# Mutations in a minibinder against a cysteinyl-tRNA ligase anticodon binding domain-containing protein

The target is a cysteinyl-tRNA ligase anticodon binding domain-containing protein from Pseudomonadota.

Target sequence: MSAHYKQPLDWNDKLINDCQNTLDKWYRVYSSDKKSVQVTEEVLKPLYEDLNTPGYIANLHQLYEKANKGDNKELFISACKFIGLFNEDKKQWEKYKKDKASISESEINNKIDLRNKARANKDYKEADRIRDELLDKGVLIEDKDGKTLWKFK

Starting binder sequence: QSFLLAFLRILREFNREDDPDFRFHYQIMALAALEALAAFEAPPDDDGDDPDDSDDDLEDFIEAVAERFADFFEEMRRRRRRRRS

Structure prediction before any mutation:
């Protein structure tokens, strides 16, 4: 295939954060002691149609709203698991939320400023410690053109 | 067989890692891929005669997602290898 390569669709930090927030909400309904049920044909139907991803997503959100009111949690959980969601139990997800909640965007920027000061003072051990701390909290940093950029991994 | 089901099956191969960090990030990335794919599938507002390139753009999207997953999991494997070496 020659030269007509196009840029991928916009896979960005806002999309990732919105999806994490959705999973946070959905995990509030999740219970590991619920047995799997067969996902109904009506819920699965969009997966077997050509290009009907919006239909399945709409079904999951509708099932979530019912499950959040105490209606048919098992079907919602099973439909999510069908596409690979809920592959961690709630305890592990809550641990991640606590780890992430201990570092906000303002804390990340503050630690980057501290790292910049450490490098200016030639304290490369401290700069490496800060980089490792950010990485342990899920933050990647990159030094480019005299600036330090960051993103969640 | 739906393209979405085939795509989800490929993503699930990445979900076989035991490391909770892999499994956590898989869920976020998988839902993000589905949301972006759903936006990509939306019918056009007008005549829907926009260029044409929708099948190529979809394939490019799938490749970009697969690359992002592969890059992430390779980095996590490098971290584990370094700690064991």
């Amino acid at each position: 295939m020659s030269a007509h390569y196009k840029q991928p669709l916009d896979w960005n930090d806002k999309l990732i954060n919105d999806c994490q927030n959705t999973l946070d909400k959905w995990y509030r309904v999740y219970s590991s002691d619920k047995k799997s049920v067969q996902v109904t044909e009506e819920v699965l139907k969009p997966l077997y149609e050509d290009l009907n991803t919006p239909g399945y997503i709409a079904n999951l959100h509708q099932l979530y709203e019912k499950a959040n009111k105490g209606d048919n949690k098992e079907l919602f959980i099973s439909a999510c698991k069908f596409i690979g969601l809920f592959n961690e139990d709630k305890k592990q997800w809550e641990k991640y939320k606590k780890d992430k909640a201990s570092i906000s965007e303002s804390e990340i920027n503050n630690k980057i400023d501290l790292r910049n000061k450490a490098r200016a003072n030639k304290d490369y051990k401290e700069a490496d410690r800060i980089r490792d701390e950010l990485l342990d909290k899920g933050v990647l940093i990159e030094d480019k053109d005299g600036k330090t950029l960051w993103k969640f991994k | 067989q739906s393209f979405l089901l085939a795509f989800l099956r490929i993503l699930r191969e990445f979900n076989r890692e035991d490391d909770p960090d892999f499994r956590f990030h898989y869920q976020i990335m998988a839902l993000a891929a589905l949301e972006a794919l759903a936006a990509f599938e939306a019918p056009p507002d007008d005549d829907g005669d926009d260029p044409d390139d929708s099948d190529d753009d979809l394939e490019d999207f799938i490749e970009a997602v697969a690359e992002r997953f592969a890059d992430f999991f390779e980095e996590m494997r490098r971290r584990r290898r370094r700690r064991r070496s």

All structures and effects on binding are computed estimates, not measurements.

## Helix 2 and its surroundings

As a result of Phe24Ile/Ala42Gln/Asp55Arg, predicted affinity increases. In helix 2, Ile24 keeps the phenylalanine's contacts with target Trp93 and Tyr96 and adds Glu88 and Gln92, suggesting that a branched side chain fits well. Loop residue Gln42 grazes target Pro54, while Arg55 in helix 3 makes no lasting contact. The effects cannot be separated, and all three mutations enter the parent, the best design so far, on which each step builds.

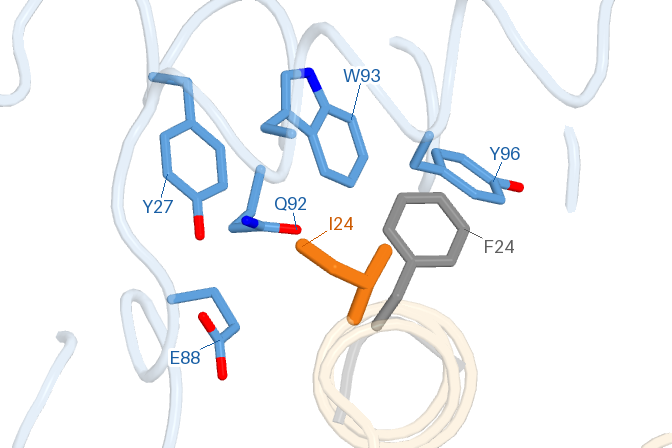
Phe24Ile, with the old side chain gray, the new one orange, and target Tyr27, Glu88, Gln92, Trp93 and Tyr96 blue. Here and below, any dashes link polar atoms that lie close in one sampled model; only those that persist from model to model count as bonds in the text.

With Leu34Trp/Val65Met included, the binder is expected to underperform the parent by far. Leu34 in helix 2 rests on target Thr53; tryptophan also reaches Leu47, Tyr56, Ile57 and Ile83. However, the binder shifts, possibly to accommodate the ring, and its Ser2 loses a hydrogen bond to the target Leu47 backbone. Met65 gives up valine's faint contact with target Trp11.

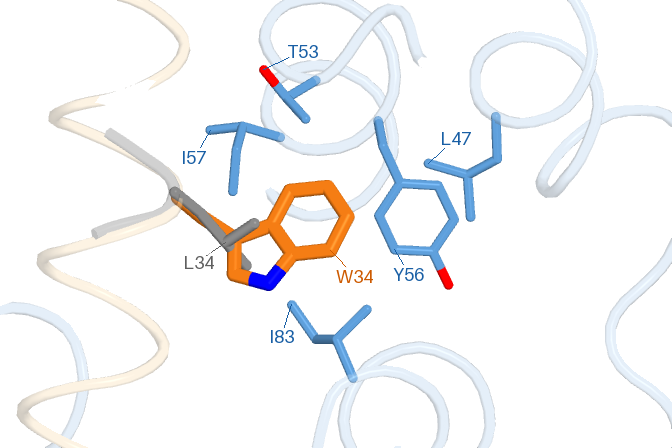
Leu34Trp with target Leu47, Thr53, Tyr56, Ile57 and Ile83.

The binder carrying Phe3Gln falls far below the parent in modelled binding. This helix 1 position only brushes the target, at Asp50 before and Leu51 after. Yet the binder moves, and its Ser2 and Leu5 lose their hold on target Leu47. The phenylalanine may help position the N-terminus indirectly.

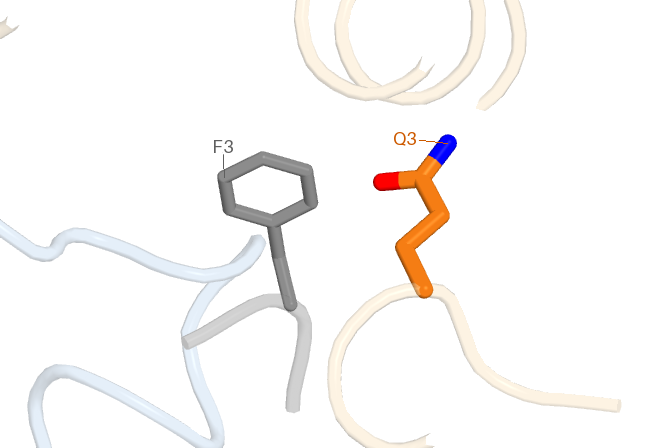
Phe3Gln, with the old binder laid onto the new pose.

After Glu75Ile, the binder shows a predicted loss in affinity. Neither side chain at this helix 3 position steadily touches the target, so the contacts do not explain the loss.

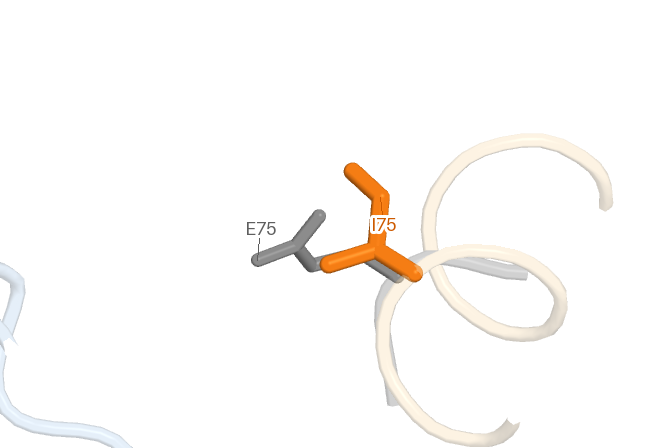
Glu75Ile, with the old binder superimposed on the new pose.

## The middle of helix 2

As a result of Gln27Tyr/Leu37Tyr, computed affinity decreases sharply. In the parent, Gln27 hydrogen bonds to target Tyr27, Asn87 and the Phe86 backbone, and binder Leu37 lies against target Thr53. The variant cannot be placed reliably on the target. Tyrosine probably cannot reproduce the amide's bonds, although bulk at position 37 may also contribute.

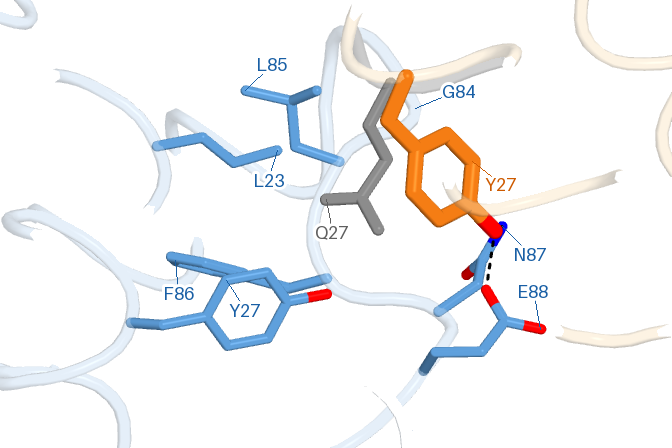
Gln27Tyr with target residues including Tyr27, Phe86 and Asn87.

With Leu8Val/Gln27Leu/Glu35Gln included, the binder is predicted to trail the parent badly. Again, its placement is uncertain. Leucine's side chain cannot form the hydrogen bonds of Gln27, while the other mutations alter residues that contact target Ile83 (binder Leu8) and Ile57 (binder Glu35). Both steps that replace Gln27 point to its importance, but neither isolates it.

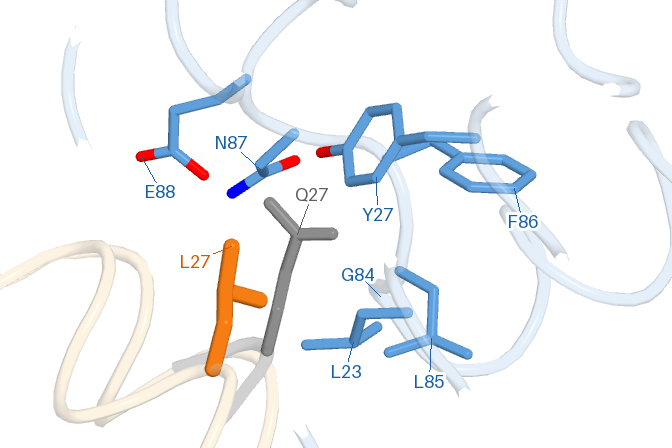
Gln27Leu with target residues including Tyr27, Leu85, Phe86 and Asn87.

The binder carrying Ile28Phe greatly underperforms the parent in predicted binding. Ile28 sits among target Gln20, Leu23, Trp93 and Tyr96, and phenylalanine extends to Ile16, Cys19 and Lys100 as well. The binder repositions, gaining a salt bridge from its Asp21 to target Lys95 but losing contacts at its own Ser2 and Leu5. The ring appears too large to preserve the original fit.

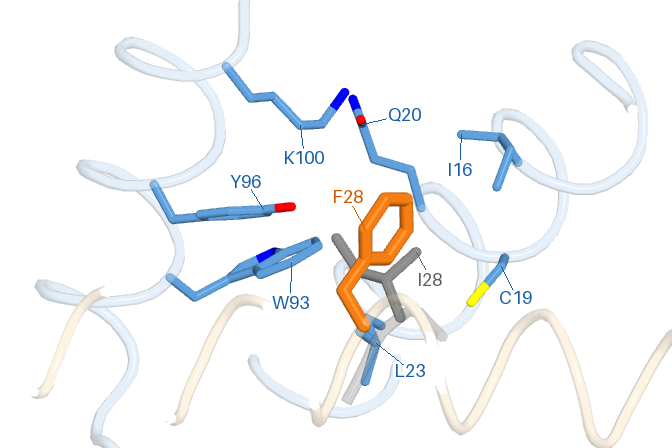
Ile28Phe with target residues including Gln20, Leu23, Trp93 and Tyr96.

After Leu34Tyr/Val65His, the binder shows a large loss in modelled affinity. Tyr34 keeps target Thr53, adds Ile57 and hydrogen bonds to the Ile83 backbone, while binder His65 loses touch with target Trp11. As with tryptophan at position 34, the binder shifts and its Ser2 detaches, suggesting that local gains come at a cost elsewhere.

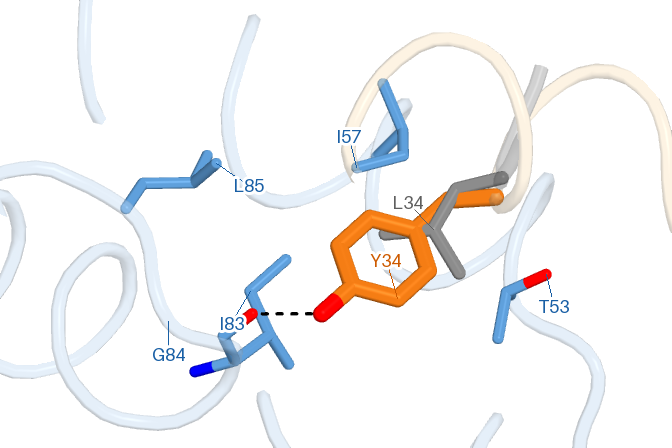
Leu34Tyr with target Thr53, Ile57, Ile83, Gly84 and Leu85.

## The ends of helix 2 and the flanking helices

As a result of Ile24Phe/Glu41Ala, predicted affinity drops steeply. The restored Phe24 trades target Glu88 and Gln92 for Lys97 and Lys100. In the binder's loop, Ala41 loses glutamate's hydrogen bonds to target Thr53 and scarcely reaches Leu51. Either change could account for the drop.

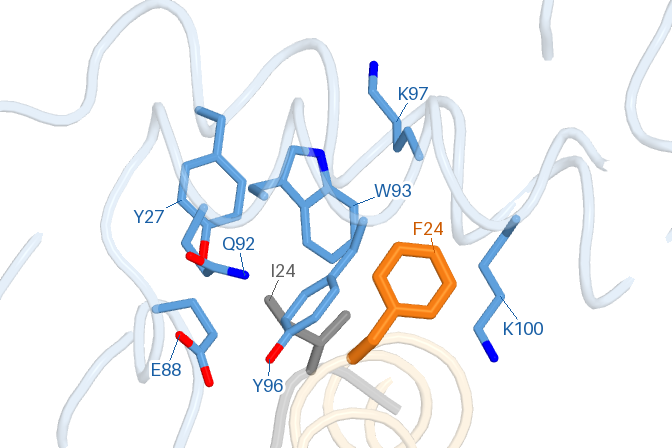
Ile24Phe with target residues including Glu88, Gln92, Trp93, Tyr96, Lys97 and Lys100.

With Leu4Ala/Leu31Phe/Arg68Phe included, the binder is expected to underperform the parent. Phe31 in helix 2 retains target Cys19, Thr22 and Leu23 and adds Trp26 and Leu85, but the binder's position changes. On the flanking helices, Ala4 no longer reaches target Leu47, and Phe68 lacks arginine's contact with target Trp11. These losses may outweigh the added packing.

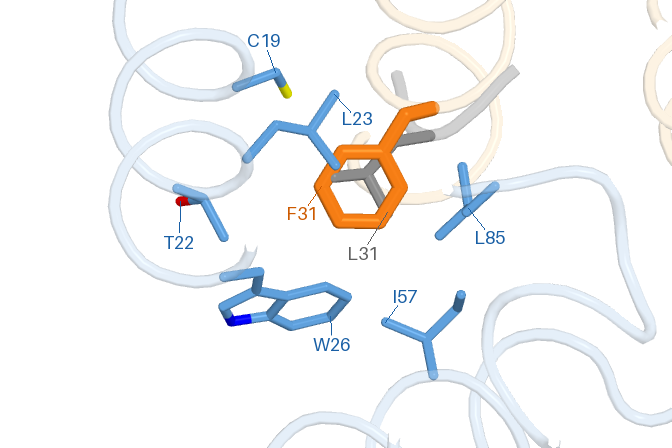
Leu31Phe with target Cys19, Thr22, Leu23, Trp26, Ile57 and Leu85.

The binder carrying Ala64Gly outperforms the parent in computed binding. Neither residue at this helix 3 position makes a stable target contact, and glycine usually destabilizes helices, so the gain has no evident explanation. This variant becomes the parent.

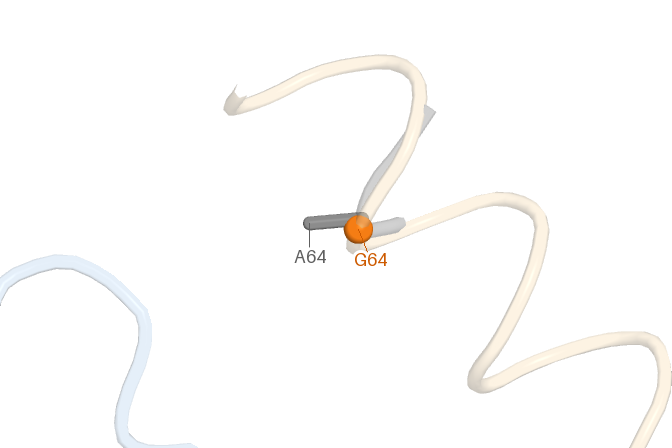
Ala64Gly, with no target residue near enough to be drawn.

After Ile24Leu, the binder shows a loss in predicted affinity. Leucine meets the same target residues, Glu88, Gln92, Trp93 and Tyr96. Binder His25 gains a hydrogen bond to target Tyr96, but binder Pro20 and Phe69 lose target Gln92 and Trp11, respectively. Because the two side chains are isomers, shape probably matters here beyond hydrophobicity.

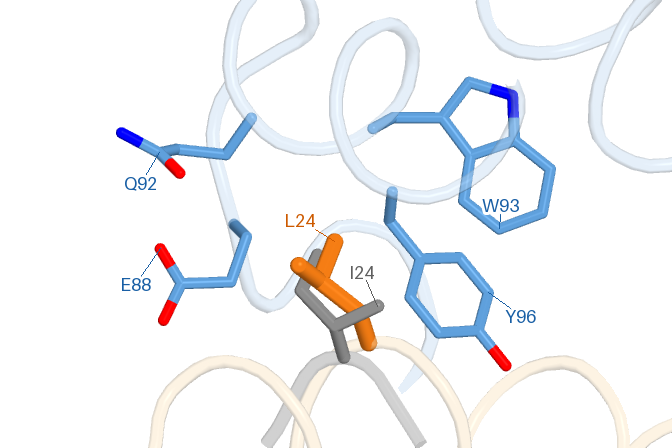
Ile24Leu with target Glu88, Gln92, Trp93 and Tyr96, the old binder overlaid on the new pose.

## Helix 1 together with helix 2

As a result of Phe3Asn/Leu37Gly, modelled affinity decreases greatly. Gly37 has no side chain to replace leucine's packing against target Thr53, and binder Asn3 skims target Leu51 instead of Asp50. The binder shifts and its Ser2 disengages, as with Phe3Gln, so a polar residue at position 3 may be partly responsible.

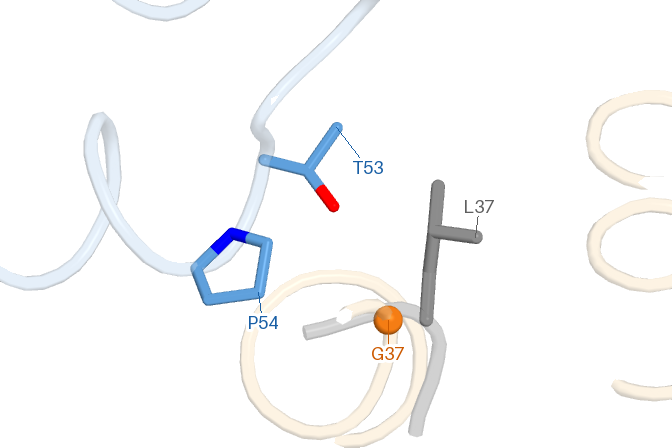
Leu37Gly with target Thr53 and Pro54.

With Leu5Met/Pro20Leu included, the binder is predicted to fall far short of the parent. Met5 keeps target Leu47 and Tyr48 and adds Phe82, while binder Leu20 retains proline's contacts with target Glu88 and Gln92. These contacts leave the result unexplained; proline may help define the start of helix 2.

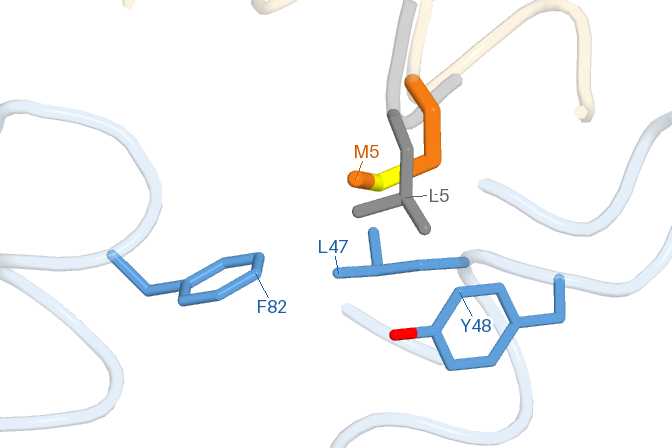
Leu5Met with target Leu47, Tyr48 and Phe82.

The binder carrying Leu4Tyr/Met29Asn/Ala32Val is computed to bind far more weakly than the parent. Tyr4 exchanges target Leu47 for Leu51, and binder Asn29 sets a polar group against target Trp11, where methionine lay. Binder Val32 adds target Ile16 and Cys19 to alanine's contacts with Trp11 and Leu15. Binder Leu8 and Ile28 lose target Ile83 and Leu23, respectively, perhaps because the added bulk hinders close packing.

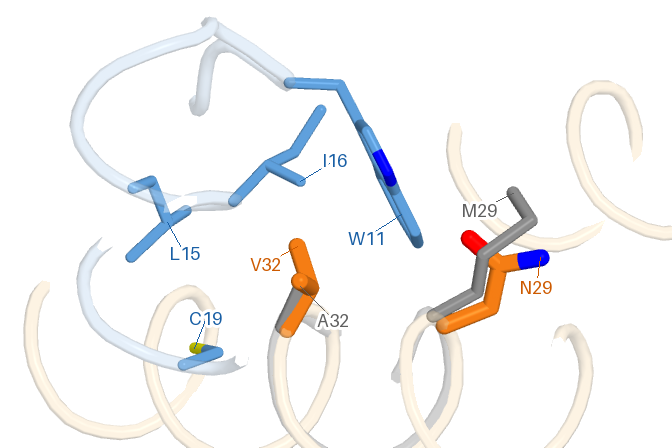
Ala32Val and Met29Asn with target Trp11, Leu15, Ile16 and Cys19.

## The loop after helix 2

After Glu41Val/Val65Met, the binder shows a large predicted loss in affinity. Val41 contacts target Leu51 and Pro54 but lacks glutamate's hydrogen bonds to Thr53. Binder Met65 still meets target Trp11, although binder Ala33 no longer does. This step alone cannot assign the loss to either mutation.

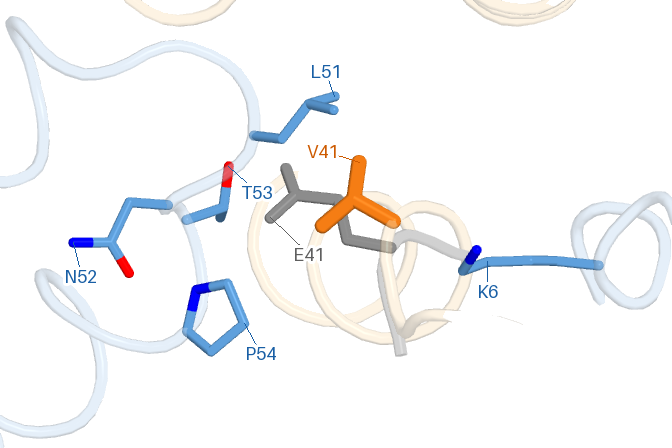
Glu41Val with target Lys6, Leu51, Asn52, Thr53 and Pro54.

As a result of Ala30Thr/Glu41Val, predicted affinity increases, and both mutations are kept. Val41 again gives up the hydrogen bonds and rests on target Leu51. In helix 2, Thr30 lightly touches target Ile83, where alanine made no steady contact. The bonds thus appear dispensable in this combination. The contrast with the previous step could reflect harm from Met65, benefit from Thr30, or both.

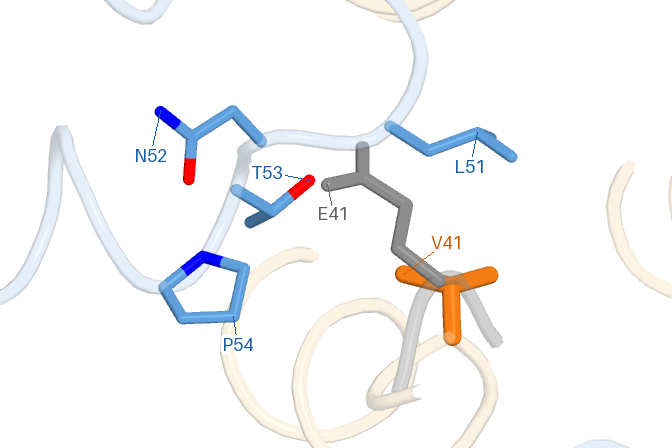
Glu41Val with target Leu51, Asn52, Thr53 and Pro54.

## The interface as a whole

The best design carries Phe24Ile/Ala30Thr/Glu41Val/Ala42Gln/Asp55Arg/Ala64Gly. It is predicted to bind far better than the starting design, and its interface is modelled with confidence.

Final binder sequence: QSFLLAFLRILREFNREDDPDFRIHYQIMTLAALEALAAFVQPPDDDGDDPDDSRDDLEDFIEGVAERFADFFEEMRRRRRRRRS

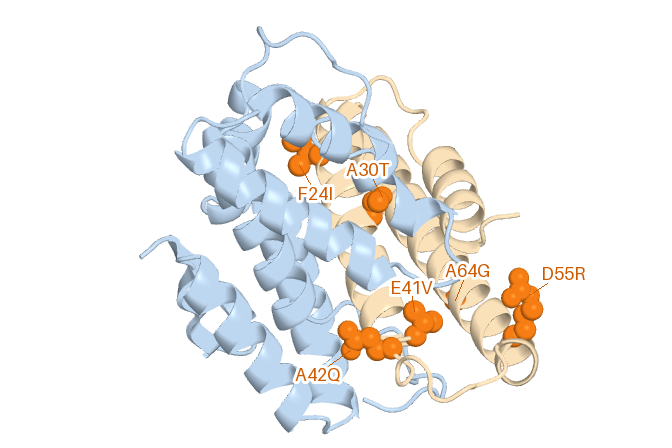
The final complex, with the target pale blue, the binder pale orange and the side chains that differ from the start as orange spheres.

The predictions favor an interface built around binder helix 2. Its polar anchors are Gln27, hydrogen bonded to target Tyr27, Phe86 and Asn87, and Arg23, which forms a salt bridge with target Glu88. Beside target Trp93 and Tyr96, isoleucine is preferred to leucine at binder position 24 and to phenylalanine at 28. The favored designs also keep leucines at 31, 34 and 37, with Met29 and a small Ala32 against target Trp11.

At the edges, the predictions favor holding binder Ser2, Leu4 and Leu5 against the target's Leu47 and Tyr48 patch, and retaining binder Phe3 and Glu75 despite their sparse or absent contacts. Gly64 helps for unclear reasons, and position 41 accepts valine when paired with Thr30. Replacing Pro20 or Val65 looks unfavorable, though only in combinations. Above all, the predictions disfavor new aromatic bulk along the middle of helix 2, where added contacts repeatedly come with a displaced binder and lost contacts elsewhere.